# Reading a Nanobody Interface, Change by Change

The target is an FHA domain-containing protein from Planctomycetota, and the sequence shown may be only one domain of it.

Target sequence: MSEDSQYLDQLVGKTVVIDLTSLYVIAGTLIGQDHHYLFLEQADVHDLRDTTTTREMYVHEMGKHGVAVNRERILVSRREVVSLSALEDIVR

The site combines a greasy strand surface (I31, F39, L40, L75) with charged residues E41 and R73. Beside it lies a more polar edge: D9 and Q10 in a helix, V12 in a loop, and G13, K14 and T15 in a strand.

The binder is a nanobody, numbered sequentially along its chain rather than by an antibody scheme.

Starting nanobody: QVQLVESGGGSVQAGGSLRLSCAASGYTDSIFAMAWFRQAPGKGDERVAVIFRDNGNTNYADSVKGRFTISQDNAKNTVYLQMNSLKPEDTALYYCASRDKDNGPFGIYNWGQGTQVTVSS

Predicted complex (target, then binder):
């Protein structure tokens, strides 16, 4: 259970992109975690339903221009996470 | 509980460099991150740079990326901000902050008094 958290701890301080089971994509600075939540700051919660921007375009824009913050602090439920990547590791 | 003392501020012409220091003392064991903030006249606070103690990871405001570098010397409980290619819009009160993990998932900030940086055109 705690073995997965050691890799996430190495990402603390980096900007991460989180793909969720829903149509939300979340990007922000990973501050930490517990058993239930990821803790992010300076985050954007992006709803793909409310925009013409594709997931790919959204991530590309963040790589170029940084995160357009709409949440200063957010808890993200770990159960809803499909994938998490450091923004710097995303292939263009 | 944590005391933060900044130094290194001053006046410089555009294009110049300054190096700020922030020494932490007191109850420093629970600090997990140190940061530099700035407040320009008539503006809100901006987090300029942050460094995470254990992994050394950093994060920068877009406005300073490529020009400013945060670093740490954990043996001295000190962080530095190297500021290169300074612009007049970098003029601000720069202040150090520490984040303490004993106070919830995001911690709380402890603040220094600040050091003035003035960049003339």
């Amino acid at each position: 259970m705690s073995e997965d958290s050691q890799y996430l701890d190495q990402l603390v301080g980096k900007t991460v992109v989180i793909d969720l089971t829903s149509l939300y994509v979340i990007a922000g600075t990973l501050i930490g975690q517990d058993h239930h939540y990821l803790f992010l700051e300076q985050a954007d919660v992006h709803d793909l339903r409310d925009t013409t921007t594709t997931r790919e375009m959204y991530v590309h824009e963040m790589g170029k221009h940084g995160v357009a913050v709409n949440r200063e602090r957010i808890l993200v439920s770990r159960r809803e996470v499909v994938s998490l990547s450091a923004l710097e590791d995303i292939v263009r | 509980q944590v005391q933060l003392v900044e130094s290194g501020g001053g006046s410089v012409q555009a294009g110049g460099s300054l190096r700020l220091s922030c020494a932490a003392s007191g109850y420093t064991d629970s600090i997990f991150a140190m940061a530099w903030f700035r407040q320009a006249p008539g503006k809100g606070d901006e987090r300029v740079a942050v460094i995470f103690r254990d992994n050394g990871n950093t994060n920068y405001a877009d406005s300073v990326k490529g020009r400013f570098t945060i670093s740490q010397d954990n043996a001295k409980n000190t962080v530095y901000l190297q500021m290169n290619s300074l612009k007049p819009e970098d003029t601000a009160l720069y202040y150090c902050a520490s984040r303490d993990k004993d106070n919830g998932p995001f911690g709380i900030y402890n603040w220094g008094q600040g050091t003035q940086v003035t960049v003339s055109s």

In the model of this start, binder F106 in CDR3 covers I31, F39, L40, E41, R73 and L75, while P105 rests against F39. R99, also in CDR3, forms a salt bridge with E41 but sits near the like-charged R73. Framework residue R47 pairs with E41 too. In CDR2, F52 meets V12, G13 and I31, and the side chains of N55, N57 and N59 hydrogen-bond to the target's backbone between D9 and G13. N57 also lies against K14, and N59 bonds to T15. In CDR1, F32 touches I31.

Structures and effects on binding alike are computed, not measured in any experiment. Each design below is compared with the running best, which at first is the start.

## D54->E

What happens when D54, in CDR2, becomes the slightly longer E?

Result: The change is predicted to be neutral, and the running best stays as it is. Neither D54 nor E54 has a lasting contact with the target. Both side chains are acidic, so the charge here is unchanged, which may be why little shifts.

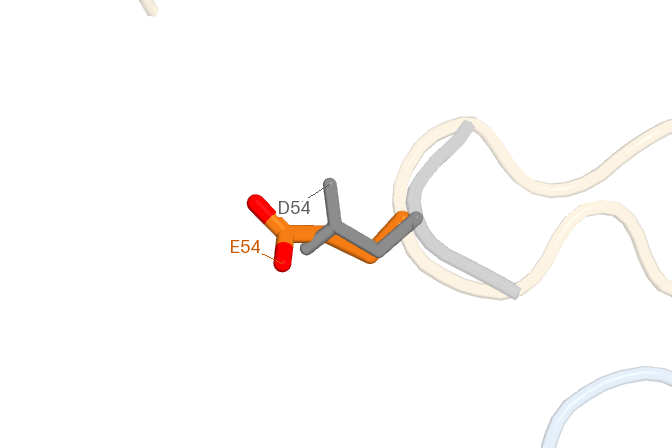
Close-up of D54->E, old side chain gray and new one orange; no target residue, which would be blue, is close enough to be drawn. Here and below, any dashes link polar atoms that lie close in one sampled model; the discussion ignores those that don't recur across predictions.

## N55->L

What if the neighboring CDR2 residue, N55, becomes L?

Result: This change is expected to reduce affinity, so N55 stays. N55 hydrogen-bonds to the backbone of target D9 and V12. The model of L55 is too uncertain to show what replaces those bonds, but leucine's side chain is nonpolar and cannot form them, a likely reason for the loss.

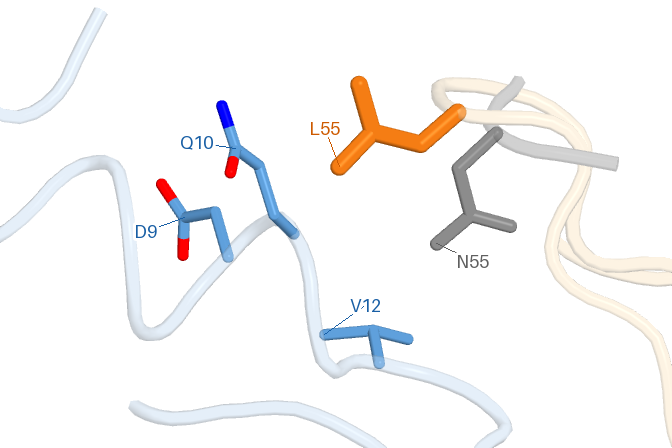
Close-up of N55->L with target residues D9, Q10 and V12.

## N55->Q and R99->W

How does the nanobody respond when N55 becomes Q and, over in CDR3, R99 becomes W?

Result: Together the changes are computed to be highly unfavorable, and neither is kept. N55 gives up its bonds to the backbone of D9 and V12, and R99 its salt bridge with E41; no reliable new contacts can be read. Tryptophan carries no charge to offer E41, which probably contributes, though the pair doesn't show how the blame divides.

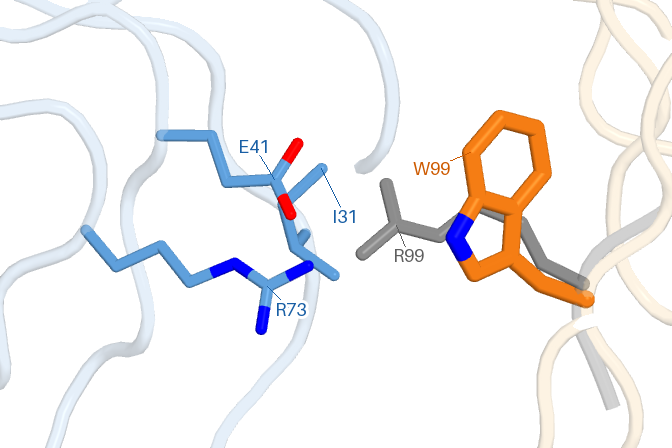
Close-up of R99->W laid onto the earlier design's pose, with target residues I31, E41 and R73.

## R99->E

What does R99 do when changed alone, to the oppositely charged E?

Result: Affinity is expected to fall sharply, and the running best is again unchanged. R99 pairs with target E41, despite the nearby positive charge of R73. The new pose is unclear, but an acid facing E41 would likely repel it.

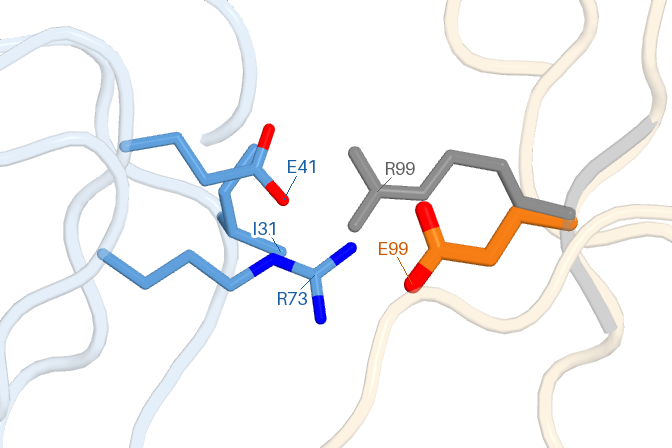
Close-up of R99->E laid onto the earlier design's pose, with target residues I31, E41 and R73.

## N55->T and P105->N

Can N55 become T while P105, in CDR3, becomes N?

Result: The design is computed to be highly unfavorable, and both changes are dropped. In the running best, N55 bonds to the backbone of D9 and V12, and P105 rests against F39. What T55 and N105 do instead cannot be read reliably, and nothing here separates their effects.

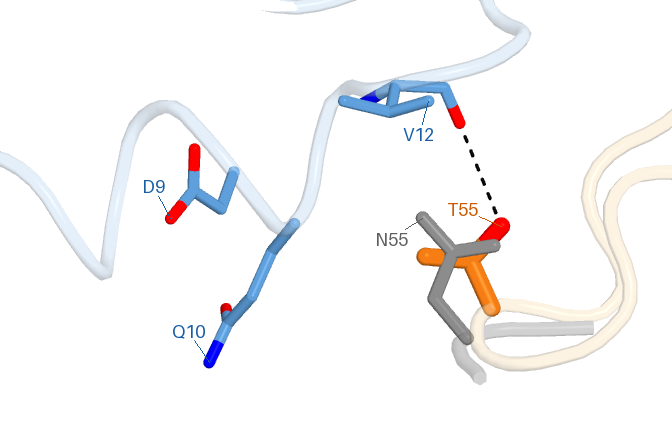
Close-up of N55->T with target residues D9, Q10 and V12.

## F32->Q, A33->D and N55->T

What if T55 comes instead with two CDR1 changes, F32 to Q and A33 to D?

Result: This trio is expected to enhance affinity and becomes the running best. F32's contact with I31 fades, and position 33 has no lasting contact before or after. T55 keeps a bond to the backbone of V12, loses the one to D9, and lies against Q10. Elsewhere, P105 now reaches I31, and R99 is no longer close to R73. Easing that like-charge contact may help, but no single change can claim the gain.

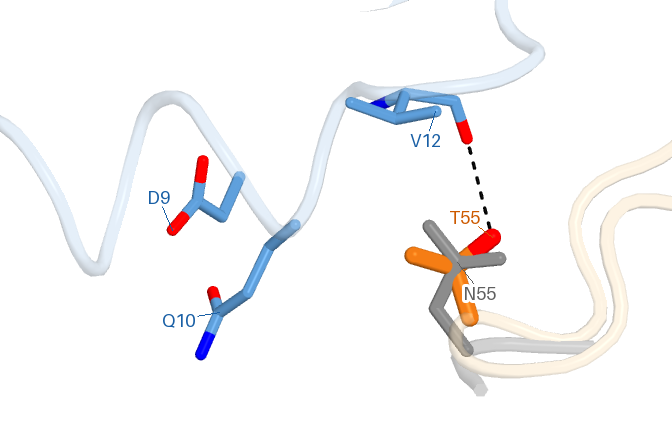
Close-up of N55->T with target residues D9, Q10 and V12.

## I108->P

What does P do in place of I108, near the end of CDR3?

Result: The change is computed to be favorable, and P108 is carried forward. Neither residue has a lasting contact with the target, so the contacts don't explain the improvement.

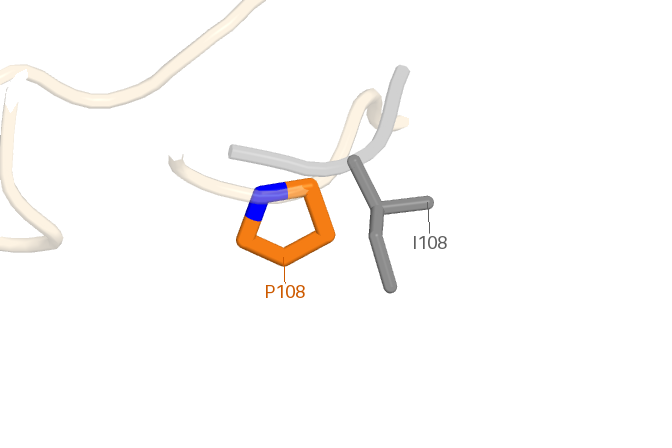
Close-up of I108->P; no target residue is close enough to be drawn.

## R99->F and F106->G

What if two CDR3 residues change together, R99 to F and F106 to G?

Result: A large drop in affinity is predicted, and the running best stays. R99's salt bridge with E41 is at stake, along with F106's broad contact with I31, F39, L40, E41, R73 and L75. The new pose is uncertain. Glycine has no side chain to cover that surface, a plausible part of the loss alongside the missing charge at 99.

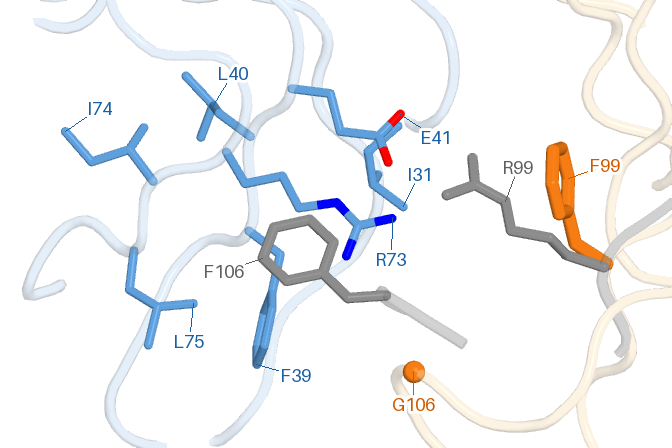
Close-up of R99->F and F106->G laid onto the earlier design's pose, with target residues I31, F39, L40, E41, R73, I74 and L75.

## N57->L and F106->L

Can leucine serve at both N57, in CDR2, and F106, in CDR3?

Result: The pair is computed to be highly unfavorable and is not kept. N57 bonds to the backbone of Q10 and V12 and lies against G13 and K14; F106 spans the greasy strands. Neither leucine has a dependable modelled position. L57 cannot make N57's polar bonds, but L106 may matter as much.

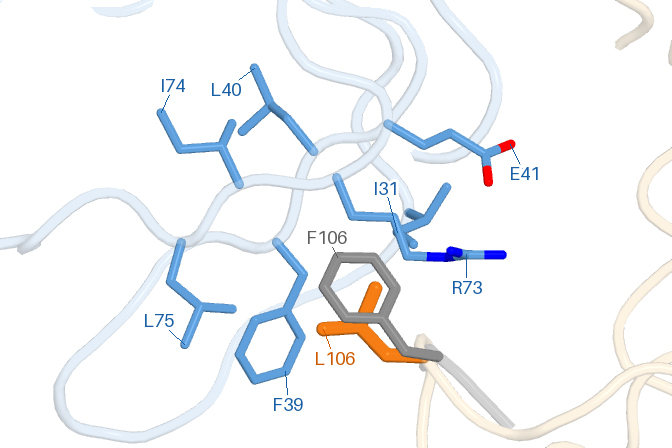
Close-up of F106->L with target residues I31, F39, L40, E41, R73, I74 and L75.

## Q32->R and F106->S

What follows when Q32, in CDR1, becomes R and F106 becomes S?

Result: Affinity is expected to drop by a large margin, leaving the running best in place. Both Q32 and R32 only graze I31. S106, by contrast, keeps none of F106's lasting contacts, and P105 loses its hold on I31. Serine is small and polar, a poor substitute for a large aromatic ring on a greasy surface, which likely accounts for much of the harm.

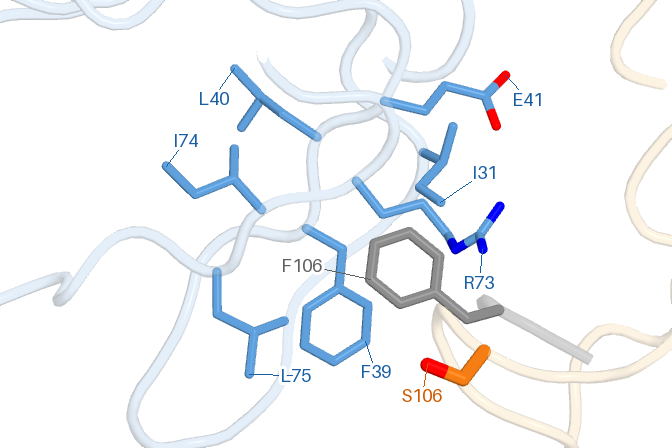
Close-up of F106->S with target residues I31, F39, L40, E41, R73, I74 and L75.

## R99->K, P105->I and F106->E

What if R99 becomes K, P105 becomes I and F106 becomes E, all in CDR3?

Result: The trio is computed to be highly unfavorable, and all three are dropped. R99 pairs with E41, P105 meets I31, G32 and F39, and F106 covers the strands. The replacements' contacts are unclear. An acidic E106 suits neither the greasy surface nor nearby E41, a possible cause, but the cost of K99 alone remains unknown.

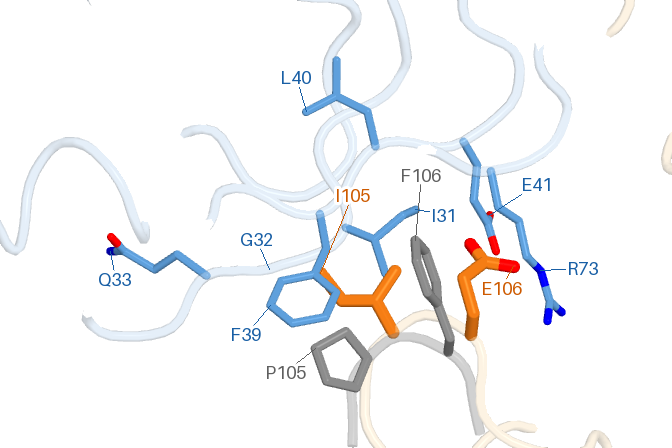
Close-up of P105->I and F106->E laid onto the earlier design's pose, with target residues I31, G32, Q33, F39, L40, E41 and R73.

## R99->L

How does uncharged L fare at position 99, with nothing else altered?

Result: This single change is expected to reduce affinity greatly, and R99 stays. It pairs with E41 in the running best, whereas L99 has no clear modelled contacts. Leucine cannot form a salt bridge, which fits the loss.

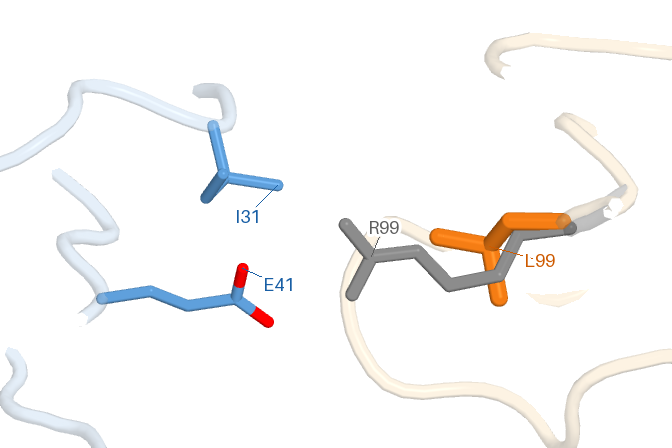
Close-up of R99->L laid onto the earlier design's pose, with target residues I31 and E41.

## D54->K and T55->Y

What if adjacent CDR2 residues change, D54 to K and T55 to Y?

Result: The pair is computed to be favorable and becomes the running best. D54 has no lasting contact, while K54 forms a salt bridge with target D9. Y55 gives up T55's bond to the backbone of V12 but lies against both D9 and Q10. The new pairing of opposite charges probably helps, though the two changes are not separated here.

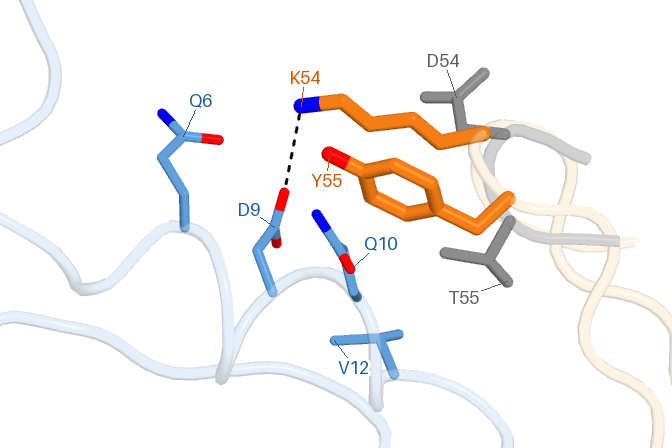
Close-up of D54->K and T55->Y with target residues Q6, D9, Q10 and V12.

## Y55->T, P105->G and F106->Y

What happens when Y55 returns to T while P105 becomes G and F106 becomes Y?

Result: Affinity is predicted to fall steeply, so none of the three is kept. T55 regains its bond to V12's backbone but no longer meets D9, and K54 loses its salt bridge there. G105 merely grazes I31. Y106 keeps most of F106's contacts, apart from E41, and bonds to the backbone of L40 and I74. Glycine's lack of a side chain may hurt, but the shares are unknown.

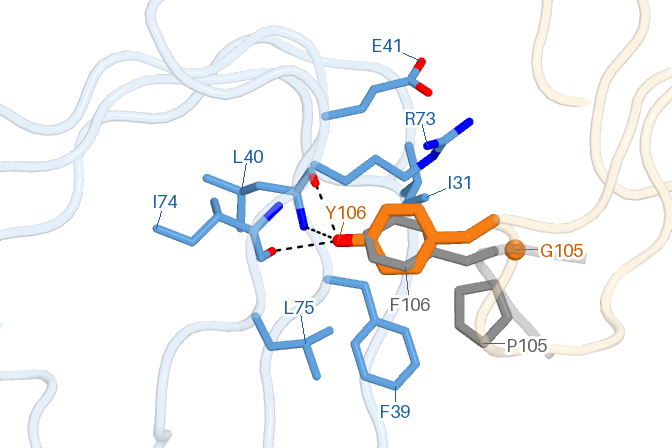
Close-up of P105->G and F106->Y with target residues I31, F39, L40, E41, R73, I74 and L75.

## F106->Y and G107->D

How does Y106 fare when paired instead with D at neighboring G107?

Result: The pair is computed to be unfavorable, and the running best remains. Y106 again holds most of the strand surface and gains bonds to the backbone of L40 and I74. G107's slight touch on R73 disappears, N59 no longer lies against T29, and P105 loses G32. These small losses don't clearly explain the result.

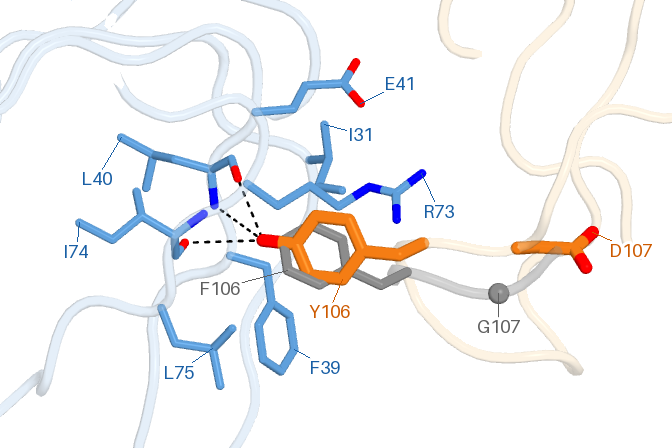
Close-up of F106->Y and G107->D with target residues I31, F39, L40, E41, R73, I74 and L75.

## Y55->N

What if Y55 alone becomes N, the residue found there at the start?

Result: Predicted affinity is about the same, and Y55 stays in the running best. Y55 lies against D9 and Q10; N55 instead bonds to the backbone of D9 and V12. F106 also gains I74, while N59 loses a bond to T29. One kind of contact seems to make up for the other.

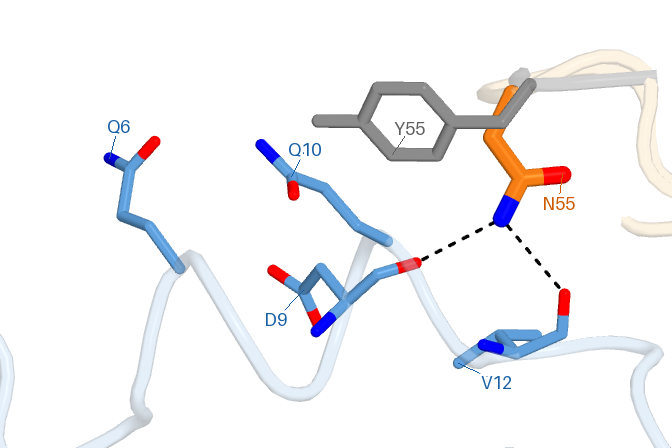
Close-up of Y55->N with target residues Q6, D9, Q10 and V12.

## The overall best

The best design carries F32->Q, A33->D, D54->K, N55->Y and I108->P relative to the start. It is computed to be far more favorable than the start, with moderate confidence in its modelled interface.

Final nanobody: QVQLVESGGGSVQAGGSLRLSCAASGYTDSIQDMAWFRQAPGKGDERVAVIFRKYGNTNYADSVKGRFTISQDNAKNTVYLQMNSLKPEDTALYYCASRDKDNGPFGPYNWGQGTQVTVSS

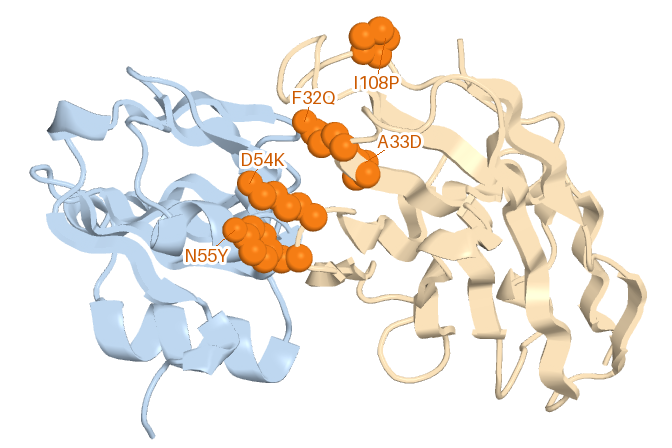
The whole final complex, target pale blue and binder pale orange, with side chains that differ from the start as orange spheres.

## What this target wants from a binder

The predictions favor a positive charge at binder position 99, facing target E41. E and L are each strongly unfavorable there on their own. K was tried only alongside other changes, so whether it could replace R is open.

They also favor a large aromatic side chain at 106, over I31, F39, L40 and L75. G, L, S and E all appear in designs with large predicted losses, and Y in two that also lose, but always with other changes. F is the safest choice, not a proven necessity. P105 is similar: N, I and G all coincide with large losses, none tested alone.

Along the polar edge, K54 can pair with D9, while E54 gains nothing over D54. Position 55 is more tolerant: N and Y come out about equal beside K54, whereas L is unfavorable in the starting design. N57 is worth keeping for its backbone bonds, although its only replacement came with a change at F106. R47, F52 and N59 make contacts throughout but were never varied, so their importance is only inferred.

Avoid, then, removing the charge at 99, and be wary of small or acidic side chains at 106. Finally, I108->P improves the prediction without touching the target, a reminder that contacts don't explain everything.